# An antibody Fv against a Bacillaceae metal ABC transporter ATPase

Target, metal ABC transporter ATPase: MLTKIKNTLVHTKIEKLLKKYEIIVKHYLPGRIRLGFSEWEEKSESVITMLDELRKDPDIYSIEFTKETGSVLILFNKEEMNNRSTLERWLRTIEKYA

Starting heavy (HC) and light (LC) chains, each numbered sequentially: VH: QVQLQQSRAELARPGASVKMSCKASGYTFTDKDMQWVKQRPGQALEWIGYIWPLSDYTKNNQKFKDKATLTADKSSSTAYMQLSSLTSDDSAVYYCARMSAEDSYWGQGTTLTVSS VL: DIVLTQSPAILSVTPGDSVSLSCRASQSIGNDPHWYQQRSHESPRLLITYTSTLQSGIPSRFSGNGSGTDFTLNINSVETEDFGMYFCQQVYGQQWTFGGGTKLEIK

Predicted starting complex, target first:
Amino acid sequence: MLTKIKNTLVHTKIEKLLKKYEIIVKHYLPGRIRLGFSEWEEKSESVITMLDELRKDPDIYSIEFTKETGSVLILFNKEEMNNRSTLERWLRTIEKYA
Amino acid sequence: QVQLQQSRAELARPGASVKMSCKASGYTFTDKDMQWVKQRPGQALEWIGYIWPLSDYTKNNQKFKDKATLTADKSSSTAYMQLSSLTSDDSAVYYCARMSAEDSYWGQGTTLTVSS
Amino acid sequence: DIVLTQSPAILSVTPGDSVSLSCRASQSIGNDPHWYQQRSHESPRLLITYTSTLQSGIPSRFSGNGSGTDFTLNINSVETEDFGMYFCQQVYGQQWTFGGGTKLEIK
């Protein structure tokens, strides 16, 4: 229960951060998320660097980028959506380079 | 059609280096990682590493860190692997492969023979 | 490091037999393996992703199941085109891990 409540707060913080940087969640399933980056061409260097940093994470399994639309598909360890330290690590990466 | 066309078979001496190529067509080369895999005759597949051509980011199996160098040429949609300090243990078929969430495509393989 | 152990190493069967190939992971990592077929002198061919998702163009006699550390590829009524090597594969930290393979051969 406490872990679920804490993870909900981190999820809300992640959603708020994504909105702040105009990163759109296009589609979500457990272990699979598709993100869209508004004005991605203007931010292309920072987005690419962010993706390269995410690739270092052992719980990130695949990153696929569609250059024409700024769409990123990320496959990840679905069980880590309940792990606060993992979510906070991913959040720090997004915030640093977004 | 996604196609990965690999360079021709190589014959090399111990201590030499070789550079193999993998030319991609049928998709946007910079969108996907390019993987490299080793297979000795009758043996399992062994992952060497990958390159993301858009950023030139690479990751290697630690076993191949000092053996394989991965590069990409965006203008020709071609990935390269250089193998250095060759020994007979490097004699194998080498594949390039592109894997996405729902599919994979493999080159035809490049055979390397290292002999005295 | 994740180790994938496939068994048996060799399976000798007659066309029409149904078989199961085992892949065991050394630890659970919260992802599901893929299965590849490799016929003699050919590149690997993807059959199944994420334990059980059959790839387009792969016959329905192939199926997969499993969870945790134990996974199975099933071939119902083996056909002559099915003989060859079968590998399981897992991804952890964007690093590919392959099993040692099972050779499916004609009895």

All structures and binding effects here are computed, not measured, and may be mistaken.

## The heavy chain around target Arg55

The first mutant carries HC p.Asp33Phe, replacing an aspartate that forms a salt bridge with target Arg55. Predicted affinity decreases sharply. No reliable binding pose emerges, which suggests that the starting design depends on this charge pair.

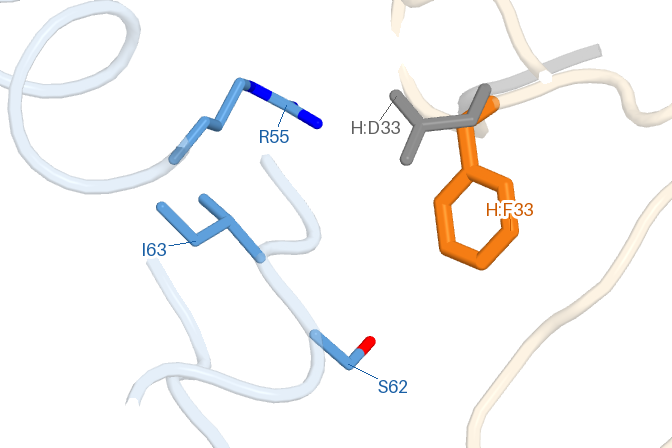
HC p.Asp33Phe overlaid on the earlier pose near target Arg55, Ser62 and Ile63, with the old side chain gray, the new one orange and target residues blue. Dashes in these pictures mark polar contacts in a single prediction; the text counts only contacts that most of the models share.

The next mutant combines HC p.Thr30Asn, p.Tyr50Asp, p.Ser55Gly and p.Ser100Gly. HC Ser55 hydrogen-bonds to target Asp52, while the others only graze the target. The modelled interface deteriorates severely, leaving the pose uncertain. Glycine cannot supply that hydrogen bond and may also loosen the loops.

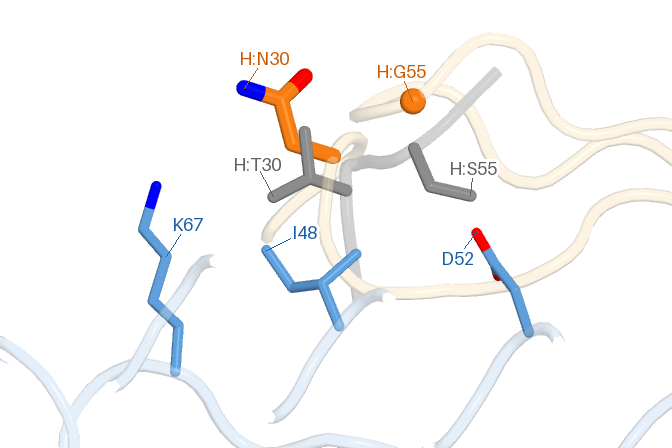
HC p.Ser55Gly and p.Thr30Asn overlaid on the earlier pose near target Ile48, Asp52 and Lys67.

HC p.Tyr50Arg, p.Tyr57Asp and p.Glu102Met are tried with LC p.Tyr92Trp. HC Tyr50 brushes target Arg55, HC Tyr57 lies against target Asp52, Arg55 and Lys56, HC Glu102 pairs with target Arg32, and LC Tyr92 rests on target Tyr61. The set is expected to reduce affinity greatly. No dependable pose remains, perhaps because a packing ring and a salt bridge disappear together.

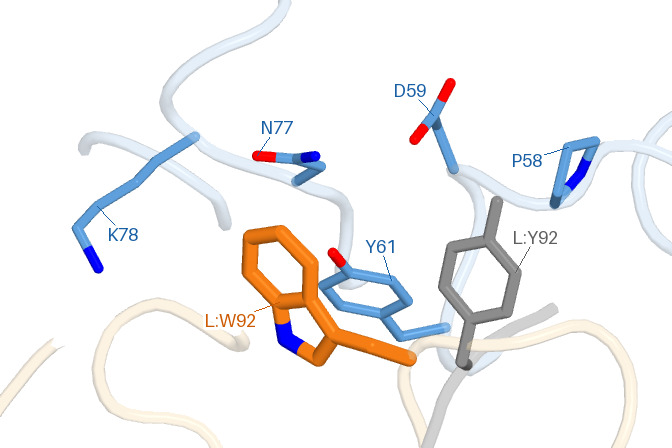
LC p.Tyr92Trp overlaid on the earlier pose near target Pro58, Tyr61 and Asn77.

Another mutant joins HC p.Lys32Tyr and p.Tyr57Phe to LC p.Gly30Ser and p.Val91Ile. HC Lys32 pairs with target Glu64, HC Tyr57 covers the target helix around Arg55, LC Gly30 skims target residues 77–79, and LC Val91 meets target Tyr61. Predicted affinity is essentially unchanged, and the starting sequence remains the working design. HC Phe57 and LC Ile91 preserve the packing, and LC Ser30 reaches target Lys78. These contacts may offset the loss of the salt bridge and of a hydrogen bond from HC Lys59.

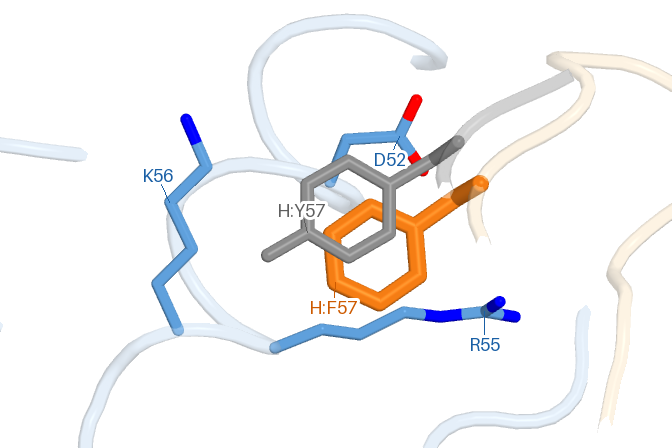
HC p.Tyr57Phe beside target Asp52, Arg55 and Lys56.

HC p.Asp31Glu and p.Ser55Trp alter an aspartate that packs and pairs backbones with target Phe65, and the serine bonded to target Asp52. Predicted affinity decreases steeply, with no trustworthy pose. Tryptophan may be too large for the serine's site, and glutamate retains a negative charge near target Glu68.

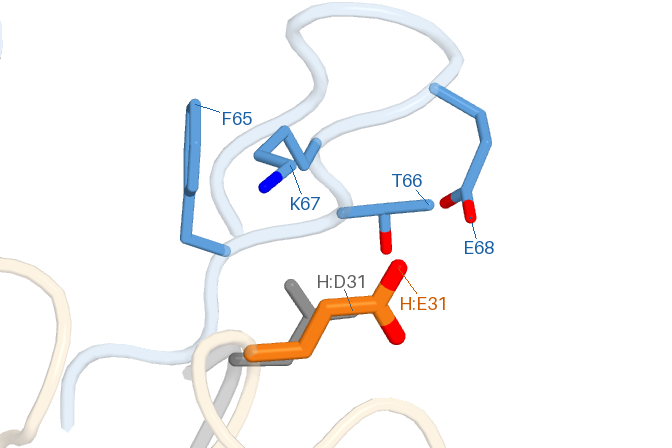
HC p.Asp31Glu overlaid on the earlier pose near target Phe65, Lys67 and Glu68.

## Both chains along the target's strands and helix

LC p.Asn31Lys replaces an asparagine resting on target Tyr61. The modelled interface deteriorates. The lysine finds no stable partner, and HC Ala101 loses its backbone hydrogen bond to target Glu64. A long, positive side chain seems ill suited here.

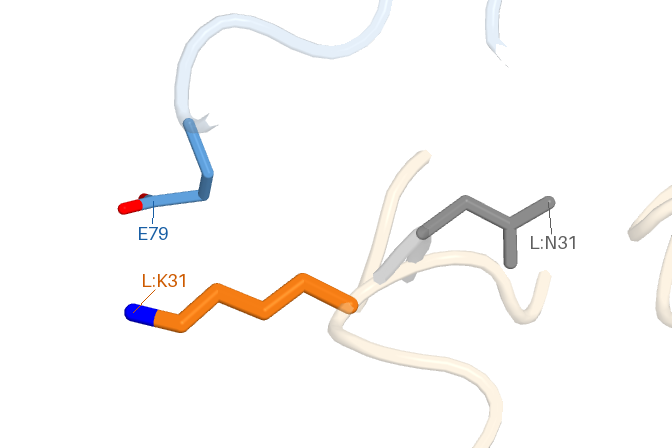
LC p.Asn31Lys and target Glu79, with the old binder overlaid on the new pose.

HC p.Tyr57Trp enlarges the ring lying on target Asp52, Arg55 and Lys56. This is expected to reduce affinity substantially, and the binder cannot be placed with confidence. Since phenylalanine preserved these contacts, the bulkier indole probably fits poorly.

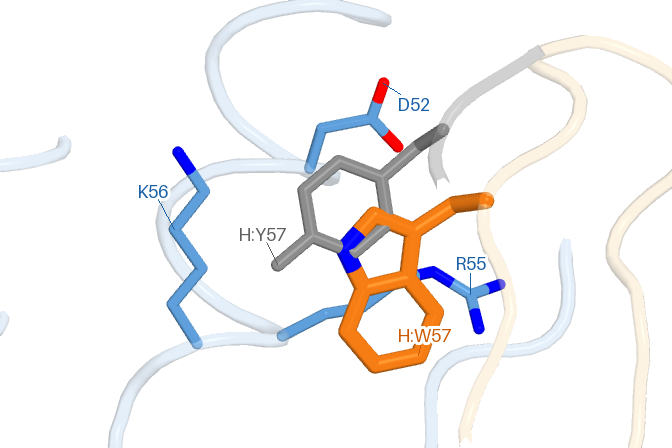
HC p.Tyr57Trp beside target Asp52, Arg55 and Lys56.

HC p.Lys32Gln, p.Asp33Tyr, p.Trp52Ser and p.Tyr57Val come together. They replace the partners of target Glu64 and Arg55, the tryptophan covering target Ile48, Leu51, Asp52, Arg55 and Phe65, and the neighbouring tyrosine on the same helix. The modelled interface deteriorates drastically and has no settled pose. Serine and valine probably cannot fill the space left by the rings, and the salt bridges go too.

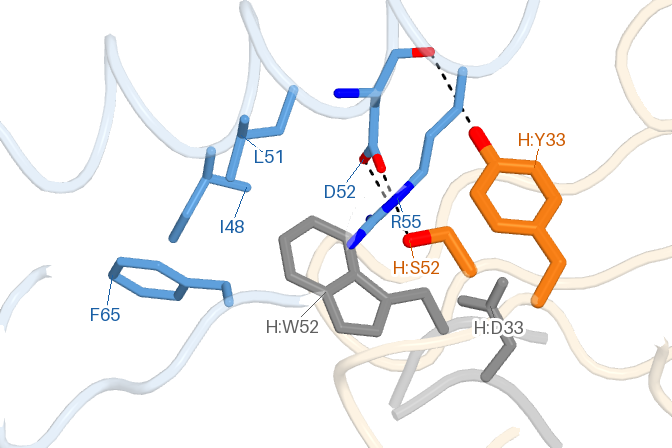
HC p.Trp52Ser and p.Asp33Tyr near target Ile48, Leu51, Arg55 and Phe65.

HC p.Leu54Tyr and p.Ser100Tyr accompany LC p.Asn31Leu and p.Tyr92Phe. HC Leu54 sits on target Ile48 and Phe65, HC Ser100 grazes target Glu64, and both LC residues contact target Tyr61. Predicted affinity decreases heavily. The added tyrosines may crowd the interface, but without a credible pose the cause stays open.

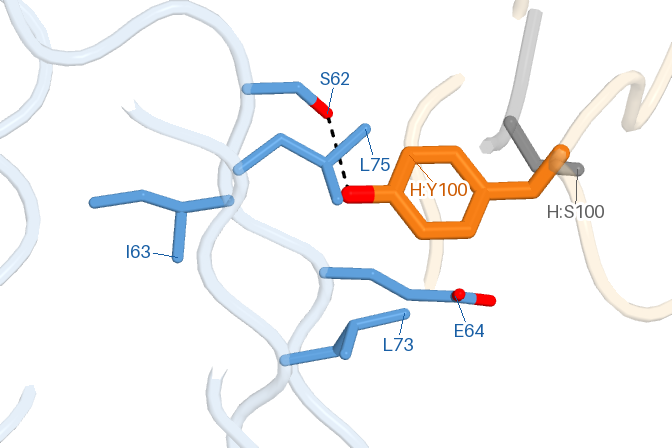
HC p.Ser100Tyr near target Ser62, Glu64 and Leu75.

The next mutant has HC p.Asp33Ser, p.Leu54Ile and p.Ala101Pro with LC p.Tyr50Ile. HC Asp33 pairs with target Arg55, and HC Leu54 touches target Ile48 and Phe65. HC Ala101 bonds through its backbone to target Glu64 and contacts target Leu75, which LC Tyr50 only brushes. The combination is expected to reduce affinity severely, and its pose is unresolved. Serine gives up the salt bridge, while proline, lacking a backbone NH, may disrupt the hydrogen bond.

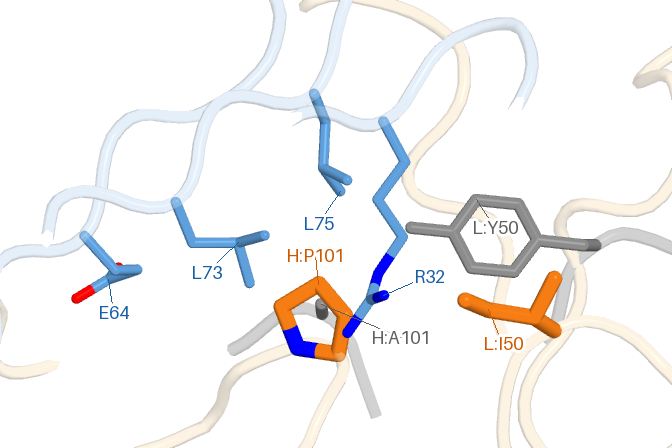
HC p.Ala101Pro and LC p.Tyr50Ile near target Arg32, Glu64 and Leu75.

LC p.Asp32Phe replaces an aspartate in marginal contact with target Lys78. Predicted affinity increases, and this mutant becomes the working design. The new ring packs against target Leu75, probably covering a hydrophobic surface that a carboxylate suits poorly. Several contacts elsewhere also rearrange.

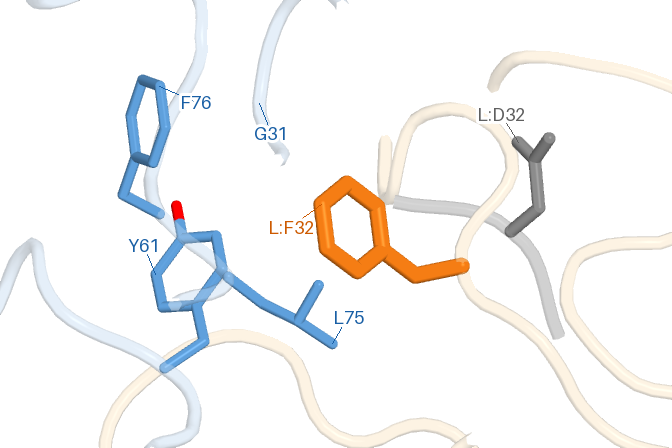
LC p.Asp32Phe near target Gly31, Tyr61 and Leu75, with the old binder overlaid on the new pose.

## The region between target Arg55 and Glu68

HC p.Asp31Glu returns, paired with HC p.Tyr50Trp. The aspartate now contacts target Thr66 and Lys67, close to Glu68, while the tyrosine skims target Arg55. The modelled interface deteriorates markedly. Yet HC Glu31 keeps its predecessor's contacts and adds target Phe65, and HC Trp50 packs on target Arg55. The contacts do not explain the decline.

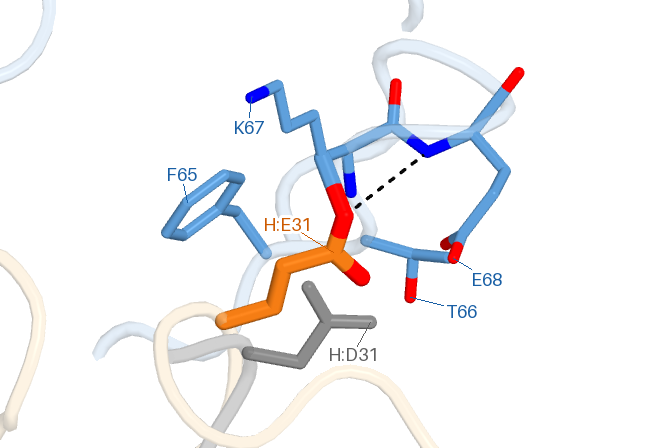
HC p.Asp31Glu beside target Phe65, Thr66, Lys67 and Glu68.

HC p.Tyr50Glu and LC p.Gly93Ile change residues that lightly touch target Arg55 and Tyr61, respectively. Predicted affinity decreases greatly, and no convincing pose is found. Either residue may have a structural role, with the tyrosine supporting nearby loops or the glycine permitting a tight turn.

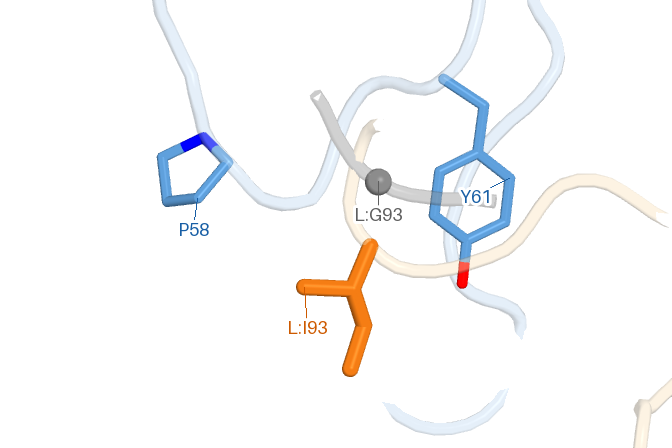
LC p.Gly93Ile near target Pro58 and Tyr61.

HC p.Asp33Phe again removes the salt bridge to target Arg55, now with LC Phe32 present. Predicted affinity holds about level, so the working design stays. The ring packs on target Arg55, Ile63 and Glu64, and hydrogen bonds are gained and lost elsewhere. Only LC Phe32 distinguishes this from the first mutant, so its extra anchoring may make the salt bridge dispensable.

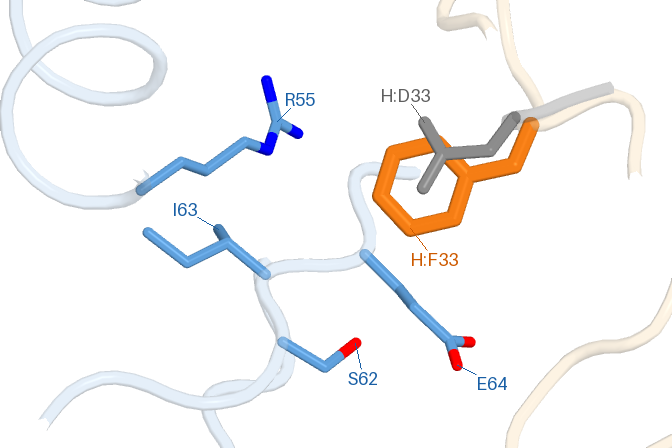
HC p.Asp33Phe beside target Arg55, Ile63 and Glu64.

HC p.Tyr57Phe is combined with LC p.Asn31Asp. The tyrosine still lies on target Asp52, Arg55 and Lys56, while the asparagine now lacks a steady partner. The pair is expected to enhance affinity, and both mutations enter the working design. HC Phe57 keeps the packing, and LC Asp31 forms a salt bridge with target Arg32. That bridge is a plausible cause, consistent with lysine's poor showing here, although neither mutation is tested alone.

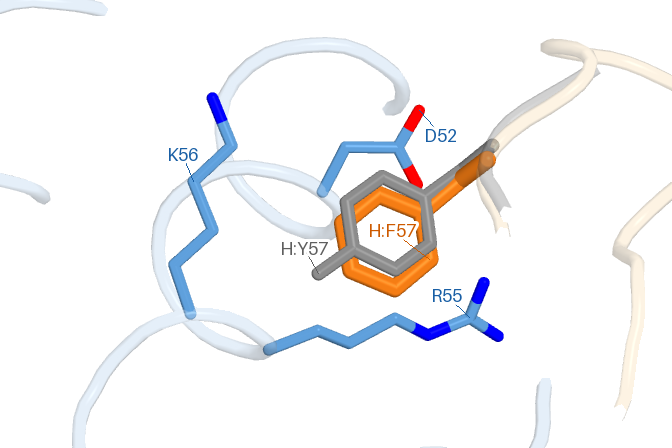
HC p.Tyr57Phe against target Asp52, Arg55 and Lys56.

HC p.Lys32Ser and p.Phe57Ser are tried with LC p.Gly93Arg and p.Gln94Asn. HC Lys32 now bonds to target Thr66, HC Phe57 covers the helix, LC Gly93 grazes target Tyr61, and LC Gln94 bonds to the target backbone at Asp57, Pro58 and Ile60. The modelled interface deteriorates sharply as the pose shifts. HC Ser32 only brushes target Phe65, HC Ser57 bonds to target Asp52, LC Arg93 meets target Pro58, and LC Asn94 switches to target Arg55 and Tyr61. These contacts apparently cannot replace the ring and the glutamine's longer reach.

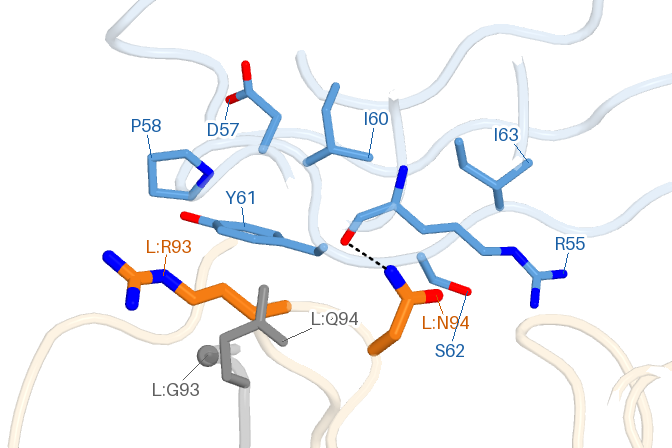
LC p.Gln94Asn and p.Gly93Arg near target Arg55, Pro58 and Tyr61, with the old binder overlaid on the new pose.

HC p.Asp33Phe now joins LC p.Ile29Val, p.Val91Leu and p.Trp96Arg. HC Asp33 pairs with target Arg55, LC Ile29 has no stable contact, LC Val91 skims target Tyr61 and Leu75, and LC Trp96 rests on target Ser62. The modelled interface improves, and all four mutations are kept. HC Phe33 packs on target Arg55, Ile63 and Glu64, while LC Val29 and Leu91 add no contacts. LC Arg96 hydrogen-bonds to target Ser62 and forms a salt bridge with target Glu64. These polar contacts may drive the gain, but their contribution is not isolated.

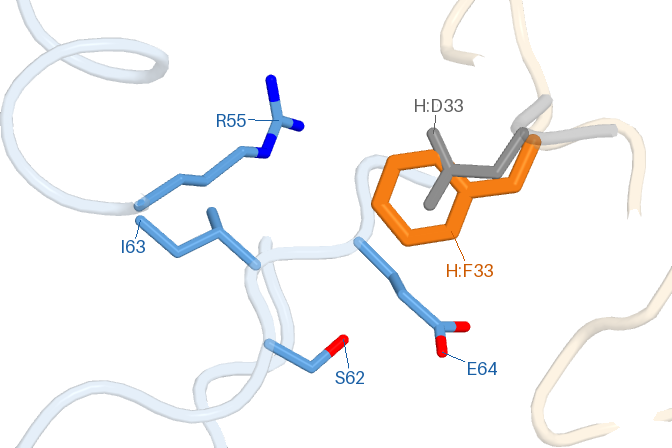
HC p.Asp33Phe near target Arg55, Ser62, Ile63 and Glu64.

## The whole interface

This mutant is the best design overall, with a confidently modelled interface and far higher predicted affinity than the start: VH: QVQLQQSRAELARPGASVKMSCKASGYTFTDKFMQWVKQRPGQALEWIGYIWPLSDFTKNNQKFKDKATLTADKSSSTAYMQLSSLTSDDSAVYYCARMSAEDSYWGQGTTLTVSS VL: DIVLTQSPAILSVTPGDSVSLSCRASQSVGDFPHWYQQRSHESPRLLITYTSTLQSGIPSRFSGNGSGTDFTLNINSVETEDFGMYFCQQLYGQQRTFGGGTKLEIK

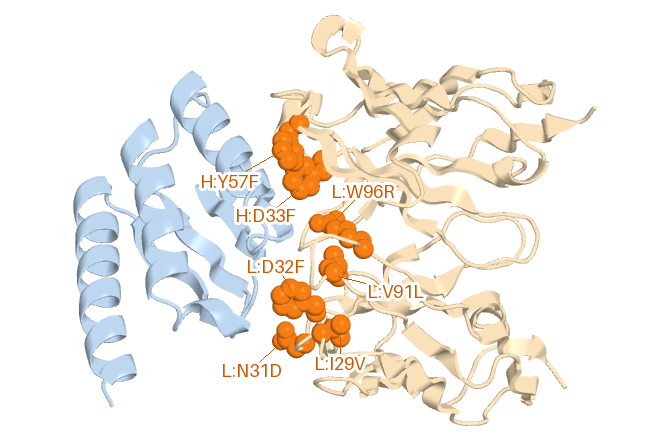
The final complex, with the target pale blue, the binder pale orange and side chains that differ from the start as orange spheres.

The predictions favor aromatic packing on the target helix from Ile48 to Lys56, supplied by HC Trp52, Phe57 and Phe33. HC Leu54 adds aliphatic contact with target Ile48, and the small HC Ser55 bonds to target Asp52. On the strands, LC Phe32 and Tyr50 cover target Leu75, and LC Tyr92 covers target Tyr61. Phenylalanine at LC 32 is the only gain traced to a single mutation.

Around this packing, the models favor complementary charges: LC Asp31 for target Arg32, LC Arg96 for target Glu64, and HC Asp31 for target Lys43. LC Gln94 provides the reach to bond to the target backbone at residues 57, 58 and 60.

They disfavor tryptophan at HC 57, lysine at LC 31, and phenylalanine at HC 33 without support from LC Phe32. Shrinking the rings at HC 52 or 57, or replacing HC Tyr50, HC Ser55 or LC Gly93, also looks risky, although that evidence comes only from combined mutations.